# Antibody replacements against a HigA family antidote protein

The target is a HigA family addiction module antidote protein from Aurantiacibacter aquimixticola: MHPSLISHPGPWMLRTFLEPYNISVTEMAKHIGVSRQNMSALLNGRSAMSARMALSFEKAFGVKADTLLRMQVAYDLAQLKLKGEEPDVKRLECVG

The starting antibody Fv, numbered sequentially along each chain, is: VH: QVQLVESGGGVVQPGGSLRLSCAASGFTFSSFAMHWVRQVPGKGLEWVAIIWKDGSEKYYADSVQGRFTISRDNSKKTLFLRMNSLRAEDTAVYYCAKAATGYPGLDYWGQGTLVTVSS VL: DIQMTQSPSTLSASVGDRVTITCRASQGSILGAAWYQQKPGKAPKLLIYKADSLESGVPSRFSGSGSGTEFTLTITSLQPEDFATYYCQQGVLELTFGQGTKVEIK

The predicted pose of the binder on its target:
Amino acid sequence: MHPSLISHPGPWMLRTFLEPYNISVTEMAKHIGVSRQNMSALLNGRSAMSARMALSFEKAFGVKADTLLRMQVAYDLAQLKLKGEEPDVKRLECVG
Amino acid sequence: QVQLVESGGGVVQPGGSLRLSCAASGFTFSSFAMHWVRQVPGKGLEWVAIIWKDGSEKYYADSVQGRFTISRDNSKKTLFLRMNSLRAEDTAVYYCAKAATGYPGLDYWGQGTLVTVSS
Amino acid sequence: DIQMTQSPSTLSASVGDRVTITCRASQGSILGAAWYQQKPGKAPKLLIYKADSLESGVPSRFSGSGSGTEFTLTITSLQPEDFATYYCQQGVLELTFGQGTKVEIK
Repeated sequence: MHPSLISHPGPWMLRTFLEPYNISVTEMAKHIGVSRQNMSALLNGRSAMSARMALSFEKAFGVKADTLLRMQVAYDLAQLKLKGEEPDVKRLECVG
Repeated sequence: QVQLVESGGGVVQPGGSLRLSCAASGFTFSSFAMHWVRQVPGKGLEWVAIIWKDGSEKYYADSVQGRFTISRDNSKKTLFLRMNSLRAEDTAVYYCAKAATGYPGLDYWGQGTLVTVSS
Repeated sequence: DIQMTQSPSTLSASVGDRVTITCRASQGSILGAAWYQQKPGKAPKLLIYKADSLESGVPSRFSGSGSGTEFTLTITSLQPEDFATYYCQQGVLELTFGQGTKVEIK
């Protein structure tokens, strides 16, 4: 999949699980027990999906936490490639 | 007052096709996701499909995936279900239902339209 | 997929009785469950949302409780109009309904 097509799990949760029932960021933050600012940052893709937050979404919606964390990993790797920020590191040489 | 009215039900042979419609009134149709739910006469409720308020995303029960298509026309305030490759087990009353606000639930339902698949 | 099991399947009761219907889910949900009432030949009607909140216009003799994987609907003084089938529901996109509980006149 082209890196530009890989979705951040936060906006994906917003679009997929909150929007169908018009659940507000404030309501979701109350439900999960985090600040509105923290929830907004995640749902708008400004902060990463943590394991604790992924478990909270699994408990709320039944989406697997593992799926959300894999989305975050894929997104992070894709962003480095799109921004040209890959580390300049050479493969360690084998002796012999 | 919110009103949902289904139509298009009838008798069809196995392998046949049918298109259900649901006319909505009394609320801003384009602001809500919509569902289809079916019920075999004398049996329980089975969820069929959901469509987002703008039609951008759709999800289906495994039992109908690949055979049924949910769609909507927001300018006409109408929800649709196109059913292809119909089977005897698809015989049911089909309800159109509106997504609630603030919680996962269906706050308004139509009265249903009967689909009978028989040879 | 969430699996939902209601008990009992059928319940015989008299007007004035207190009745309790239980719903168990294979996975818990902090958003809770919804409860619906359905009378013969009619569409379901939402009674309870988020496990314990009454929908507008629902009589106060109805109440919901529970969390996690177990949810309960209670009718504290059964009225003639309450003889119906009751369904619990969980899920967000893919909704799952219990198999139903028919409340009949004894």

All structures and binding changes here come from computer prediction, and none from laboratory measurement.

## Heavy-chain I50G, T101W and G102F

The starting design is the template, the best so far, against which each candidate is compared. Heavy-chain Ile50 grazes target Pro20 and Tyr21, Thr101 grazes target Tyr21 and Asn22, and Gly102 makes a backbone-to-backbone hydrogen bond with that same tyrosine.

The three replacements together are predicted to be severely damaging, leaving no reliable complex. Two new aromatics may crowd the target's loop, though losing the isoleucine could also matter.

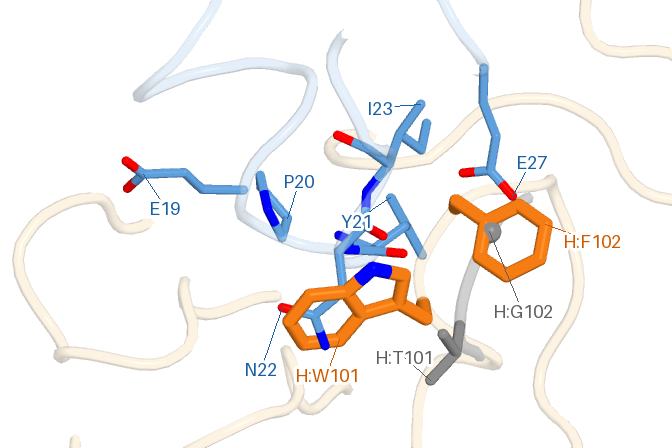
Heavy-chain G102F and T101W, laid onto the template's pose near target Pro20, Tyr21 and Asn22, with old side chains gray, new ones orange and target residues blue. In every panel, a dashed line is a polar contact in that particular model; the text follows the consensus of the predictions, so the two can differ.

## Heavy-chain T101K

Here only Thr101 changes, in CDR-H3 at the edge of target Tyr21 and Asn22.

Predicted binding is far weaker, with no credible pose. Lysine and the earlier tryptophan share little but size, which suggests that this position suits a short side chain.

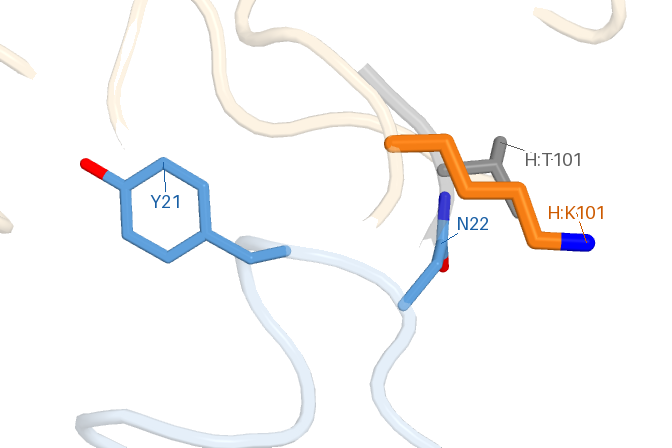
Heavy-chain T101K beside target Tyr21 and Asn22.

## Light-chain G28L and L95K

Light-chain Gly28 in CDR-L1 just reaches target Lys59, and Leu95 in CDR-L3 brushes target Tyr21.

This candidate comes out far behind in the prediction and has no dependable placement. Such faint contacts hardly explain the loss. Leucine might restrict a turn that needs glycine, or lysine might bury a charge.

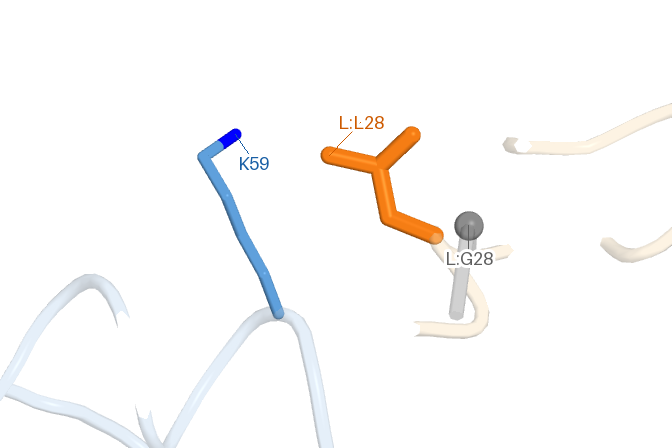
Light-chain G28L, laid onto the template's pose near target Lys59.

## Heavy-chain G102R

Heavy-chain Gly102 hydrogen-bonds to target Tyr21, main chain to main chain.

Arginine alone is predicted to diminish binding sharply, and the pose becomes uncertain. Although arginine has the same backbone groups, the close approach probably depends on glycine's flexibility or its lack of a side chain. That would also fit the phenylalanine candidate.

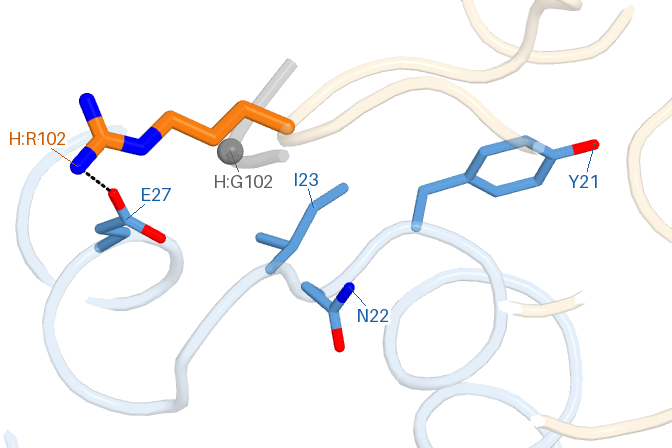
Heavy-chain G102R with target Tyr21, Asn22, Ile23 and Glu27.

## Light-chain L31T and L93F

Light-chain Leu31 packs against target His31, Ala60 and Phe61, while Leu93 rests on target Thr16 and Phe17. All five target residues lie in helices.

The pair is predicted to be highly damaging, and no convincing complex forms. Threonine may leave a hydrophobic patch underfilled, or phenylalanine may be too bulky for its site.

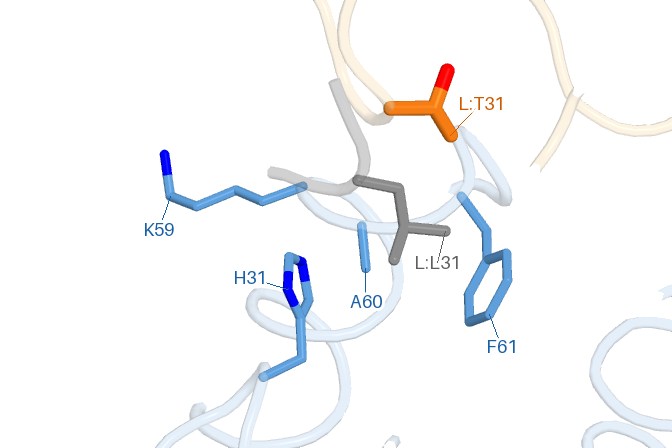
Light-chain L31T with target His31, Lys59, Ala60 and Phe61.

## Heavy-chain A100S with light-chain L31R and L93F

Heavy-chain Ala100 skims target Pro20 and Tyr21. The two light-chain leucines are those that cover the helical surface around target Phe61 and Phe17.

Predicted binding is much weaker, without a trustworthy pose. Arginine would bring charge to a largely nonpolar patch, but L93F is shared with the previous candidate and could account for both results.

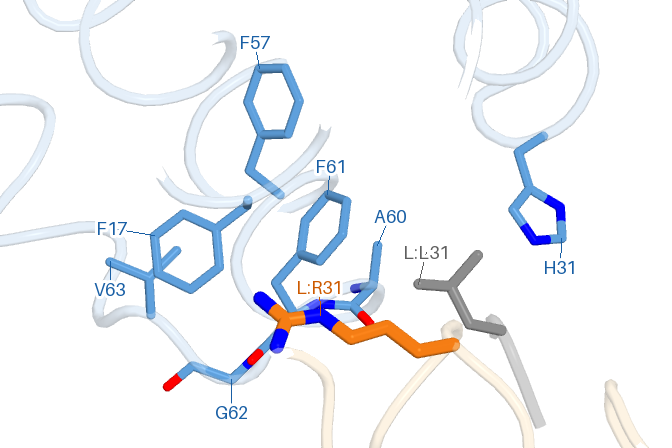
Light-chain L31R, laid onto the template's pose near target Phe17, His31, Ala60 and Phe61.

## Heavy-chain H35Y and T101S

Heavy-chain His35 in CDR-H1 hydrogen-bonds to target Tyr21, and Thr101 lies lightly against target Tyr21 and Asn22.

This combination is predicted to boost binding and becomes the template. Tyr35 keeps the hydrogen bond and also packs against the target tyrosine, while Ser101 stays peripheral. Heavy-chain Pro104 now reaches target Ile23. In the light chain, Ser29 settles on target Phe61 and Leu31 gains a backbone hydrogen bond to target Ala60, although Ile30 loses its packing on target Lys59 and Ala60. The larger ring may fill space better, but the serine could contribute too.

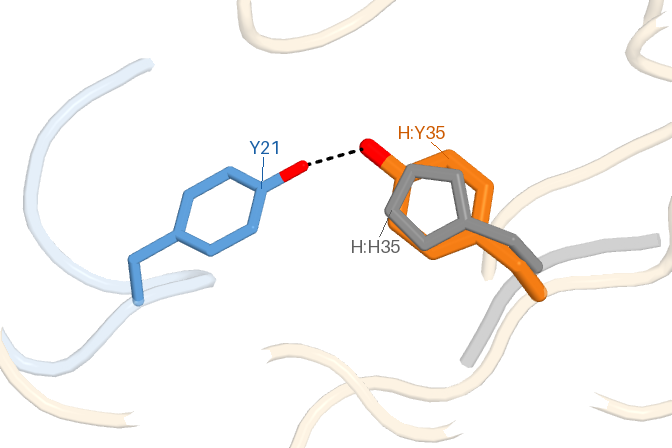
Heavy-chain H35Y beside target Tyr21.

## Heavy-chain G105Y with light-chain L31I

Heavy-chain Gly105 makes only glancing contact with target Tyr21. Light-chain Leu31 has its new backbone bond as well as its packing on target His31, Ala60 and Phe61.

The candidate falls far behind in the prediction, with no settled pose. Tyrosine may not fit within CDR-H3. Isoleucine preserves hydrophobicity, but it branches closer to the backbone and could disturb the fit.

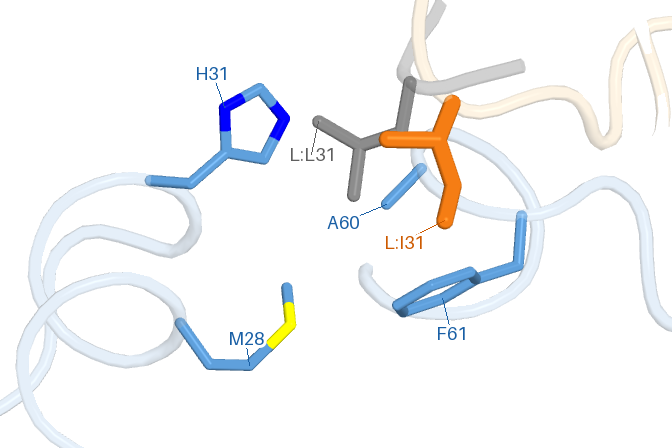
Light-chain L31I, laid onto the template's pose near target Met28, His31, Ala60 and Phe61.

## Heavy-chain G105K with light-chain L31I

Light-chain Leu31, on the patch around target Phe61, again becomes isoleucine. This time heavy-chain Gly105, at the fringe of target Tyr21, becomes lysine.

Predicted binding again drops steeply, and the complex cannot be placed with confidence. Both candidates combine L31I with a large residue at heavy-chain 105, so the two possible causes remain entangled.

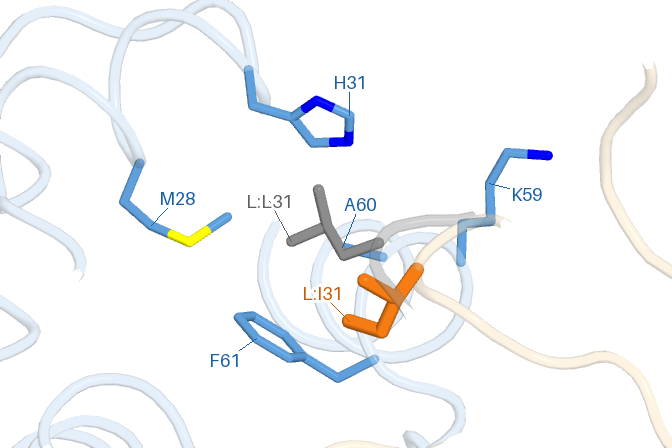
Light-chain L31I, laid onto the template's pose near target Met28, His31, Lys59, Ala60 and Phe61.

## Heavy-chain Y103F with light-chain L31S

Heavy-chain Tyr103 brushes target Tyr21 and Ile23, and light-chain Leu31 lies against target His31, Ala60 and Phe61.

These replacements are predicted to be very damaging, with no reliable pose. Y103F removes only a hydroxyl, whereas L31S removes most of a packing side chain, making it the likelier cause. Every substitute for this leucine has fared poorly in the prediction, though always alongside other changes.

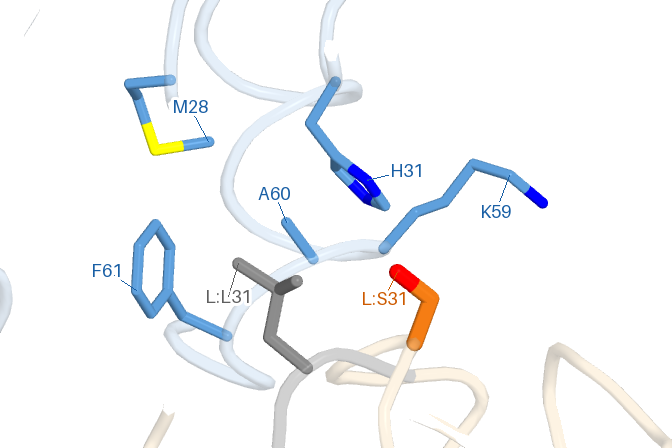
Light-chain L31S, laid onto the template's pose near target Met28, His31, Ala60 and Phe61.

## Heavy-chain F32Y, Y35H and G105A

Heavy-chain Phe32 grazes target Asn22, and Gly105 grazes target Tyr21. Tyr35, returning here to histidine, both packs and hydrogen-bonds with the target tyrosine.

The candidate comes out behind in the prediction. His35 keeps the hydrogen bond but loses the packing, while Tyr32 and Ala105 remain marginal. The contacts gained earlier by heavy-chain Pro104 and light-chain Ser29 and Leu31 disappear. In exchange, heavy-chain Ser56 bonds to target Arg15, and light-chain Ile30 packs on target His31 and Ala60. This partial reversal suggests that heavy-chain 35 influences how the antibody sits, without isolating its effect.

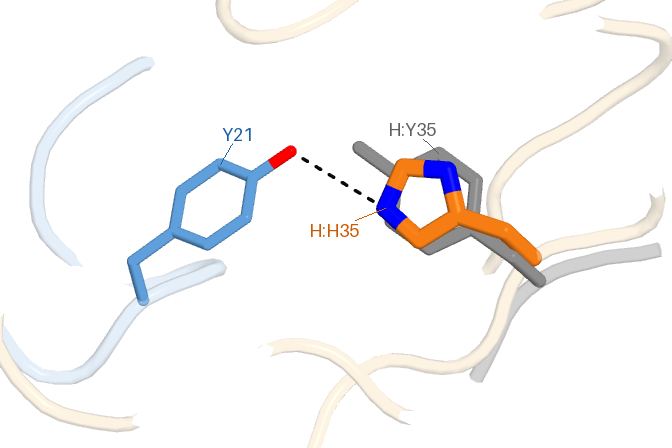
Heavy-chain Y35H beside target Tyr21.

## Light-chain I30D

Light-chain Ile30 holds target Lys59 through a backbone-to-backbone hydrogen bond, with no packing in this template.

The single replacement is predicted to be advantageous and is carried forward. Asp30 keeps the bond and packs against the lysine. Light-chain Leu93 gains packing on target Thr16 and Pro20, while heavy-chain Pro104 loses target Ile23. A short acidic side chain plausibly suits the lysine's neighborhood better than an underused hydrophobic one, although no salt bridge appears.

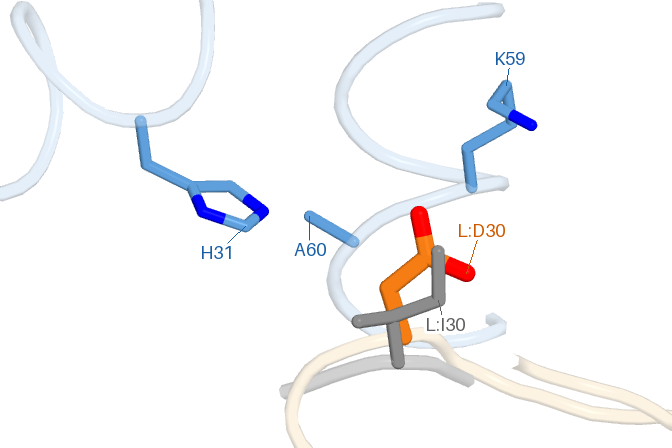
Light-chain I30D with target His31, Lys59 and Ala60.

## Heavy-chain S31G, W52P and Y103N

Heavy-chain Ser31 makes a backbone hydrogen bond to target Asn22, and Tyr103 skims target Tyr21 and Ile23. Trp52 in CDR-H2 bonds to the backbone of target Arg15 and covers target Thr16, Glu19 and Pro20.

Predicted binding is far weaker, and no credible pose remains. W52P is the main suspect, since proline offers neither the indole's broad surface nor its hydrogen-bond donor, but the other replacements may contribute.

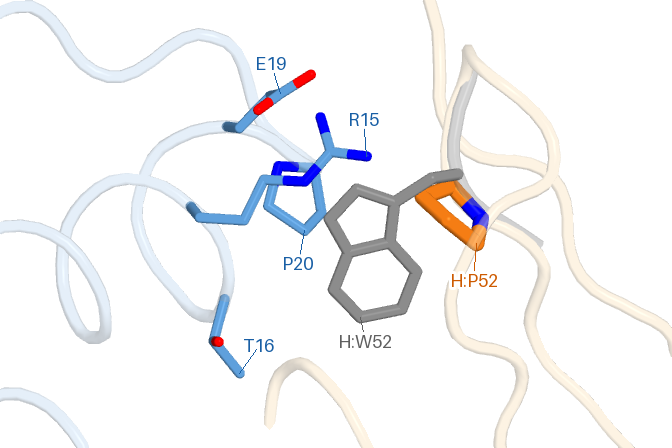
Heavy-chain W52P, laid onto the template's pose near target Arg15, Thr16, Glu19 and Pro20.

## Heavy-chain Y35S and D54V with light-chain L95P

Heavy-chain Tyr35 packs and hydrogen-bonds with target Tyr21, which light-chain Leu95 only brushes. Heavy-chain Asp54 sits close to the like charge of target Glu19.

The set is predicted to be tolerated, with essentially no change, and the template stays. None of the new residues keeps a steady target contact. Heavy-chain Glu57 and Pro104 gain packing on target Arg15 and Ile23, respectively. Light-chain Asp30 adds a backbone bond to target Ala60, and Leu93 loses target Pro20. Relief of charge repulsion may offset the missing ring, but either way Tyr35 is dispensable in this setting.

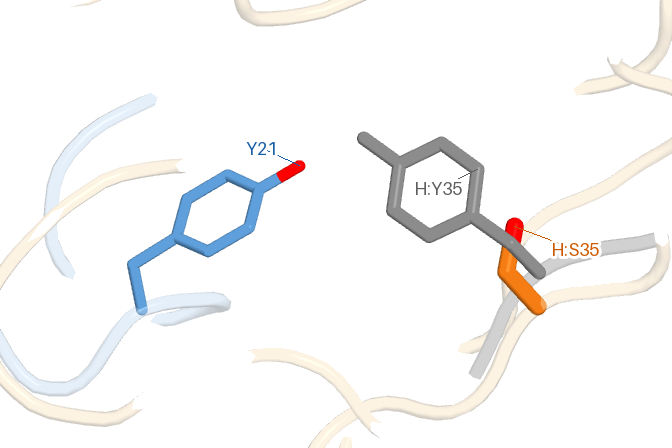
Heavy-chain Y35S beside target Tyr21.

## Heavy-chain P104N with light-chain S29E

Heavy-chain Pro104 lies against target Tyr21, and light-chain Ser29 against target Phe61.

The pair is predicted to diminish binding greatly, leaving the pose unresolved. Asparagine gives up a rigid, nonpolar ring, and glutamate brings bulk and charge beside an aromatic residue. Either could be responsible.

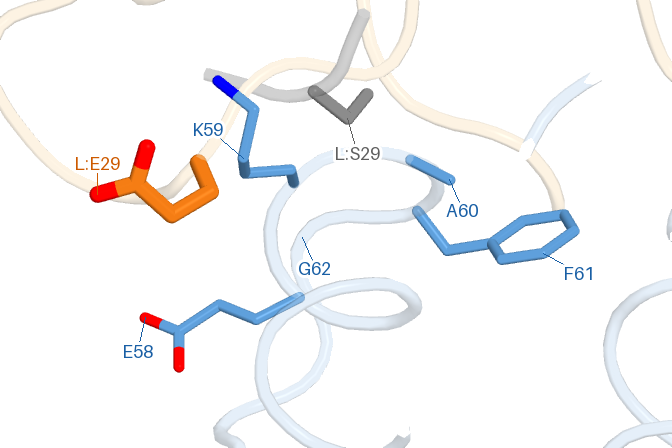
Light-chain S29E, laid onto the template's pose near target Glu58, Lys59, Ala60 and Phe61.

## Heavy-chain F32N and E57N with light-chain D52S

Heavy-chain Phe32 grazes target Asn22. Glu57, which formed a salt bridge with target Arg15 in the starting design, now only skims target Thr16. Light-chain Asp52 has no steady target contact.

This candidate comes out ahead in the prediction and becomes the template. Heavy-chain Asn32 and Asn57 lightly touch target Asn22 and Arg15, respectively, light-chain Ser52 makes no lasting contact, and heavy-chain Pro104 regains target Ile23. These contacts do little to explain the gain, which might reflect the removal of two negative charges or a subtle loop adjustment.

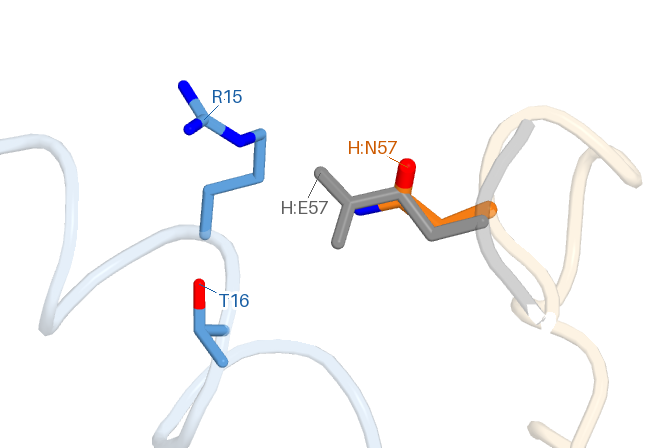
Heavy-chain E57N with target Arg15 and Thr16.

## Heavy-chain A33L with light-chain Q27M and D30E

Heavy-chain Ala33 packs against target Pro20, and light-chain Gln27 just reaches target Gly62 and Lys64. Light-chain Asp30 rests on target Lys59 and makes backbone bonds to it and to target Ala60.

The replacements are predicted to be severely damaging, with no dependable complex. Leucine may overfill the space beside the proline, or glutamate may be too long despite keeping the charge. An effect of the methionine cannot be excluded.

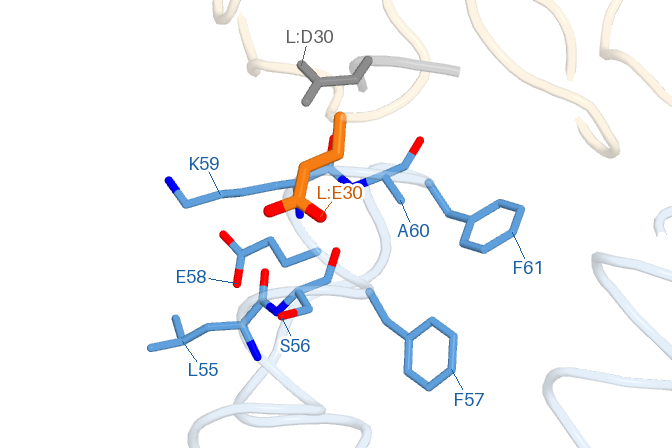
Light-chain D30E, laid onto the template's pose near target Glu58, Lys59, Ala60 and Phe61.

## The resulting design

The best design carries heavy-chain F32N, H35Y, E57N and T101S with light-chain I30D and D52S. Its modelled interface is confident, and its predicted binding is much stronger than that of the starting design.

Its sequence is: VH: QVQLVESGGGVVQPGGSLRLSCAASGFTFSSNAMYWVRQVPGKGLEWVAIIWKDGSNKYYADSVQGRFTISRDNSKKTLFLRMNSLRAEDTAVYYCAKAASGYPGLDYWGQGTLVTVSS VL: DIQMTQSPSTLSASVGDRVTITCRASQGSDLGAAWYQQKPGKAPKLLIYKASSLESGVPSRFSGSGSGTEFTLTITSLQPEDFATYYCQQGVLELTFGQGTKVEIK

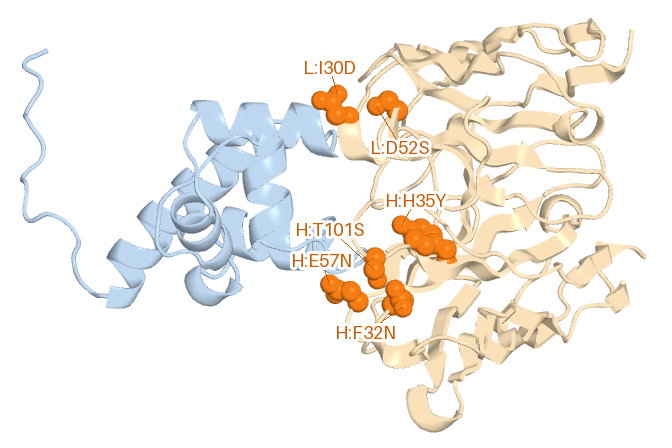
The whole final complex, with the target pale blue, the antibody pale orange and side chains that differ from the start as orange spheres.

## What this target wants from a binder

The predictions favor a close fit around the target loop from Pro20 to Ile23. Target Tyr21 is central, enclosed by heavy-chain Tyr35, Ala99 and Pro104 and light-chain Val92, with its backbone bonded to heavy-chain Gly102. Tyrosine at heavy-chain 35 offers both packing and a hydrogen bond, though it is not essential. Target Pro20 takes the small heavy-chain Ala33 and the broad ring of Trp52, while target Asn22 takes hydrogen bonds from heavy-chain Ser31, Lys53 and Ser101.

On the helices, the predictions favor the aliphatic light-chain Leu31, Val92 and Leu93 across the surface formed by target Phe17, His31, Ala60 and Phe61. They also favor a small residue at light-chain 29 and aspartate at light-chain 30, where CDR-L1 bonds to the backbone of target Lys59 and Ala60.

The clearest predicted liability is a long or bulky side chain at heavy-chain 101 or 102, even where the original contact looks slight. Replacing heavy-chain Trp52 or Pro104, replacing light-chain Leu31 or Leu93, and enlarging heavy-chain Ala33 or Gly105 also look risky, although that evidence comes only from combined replacements.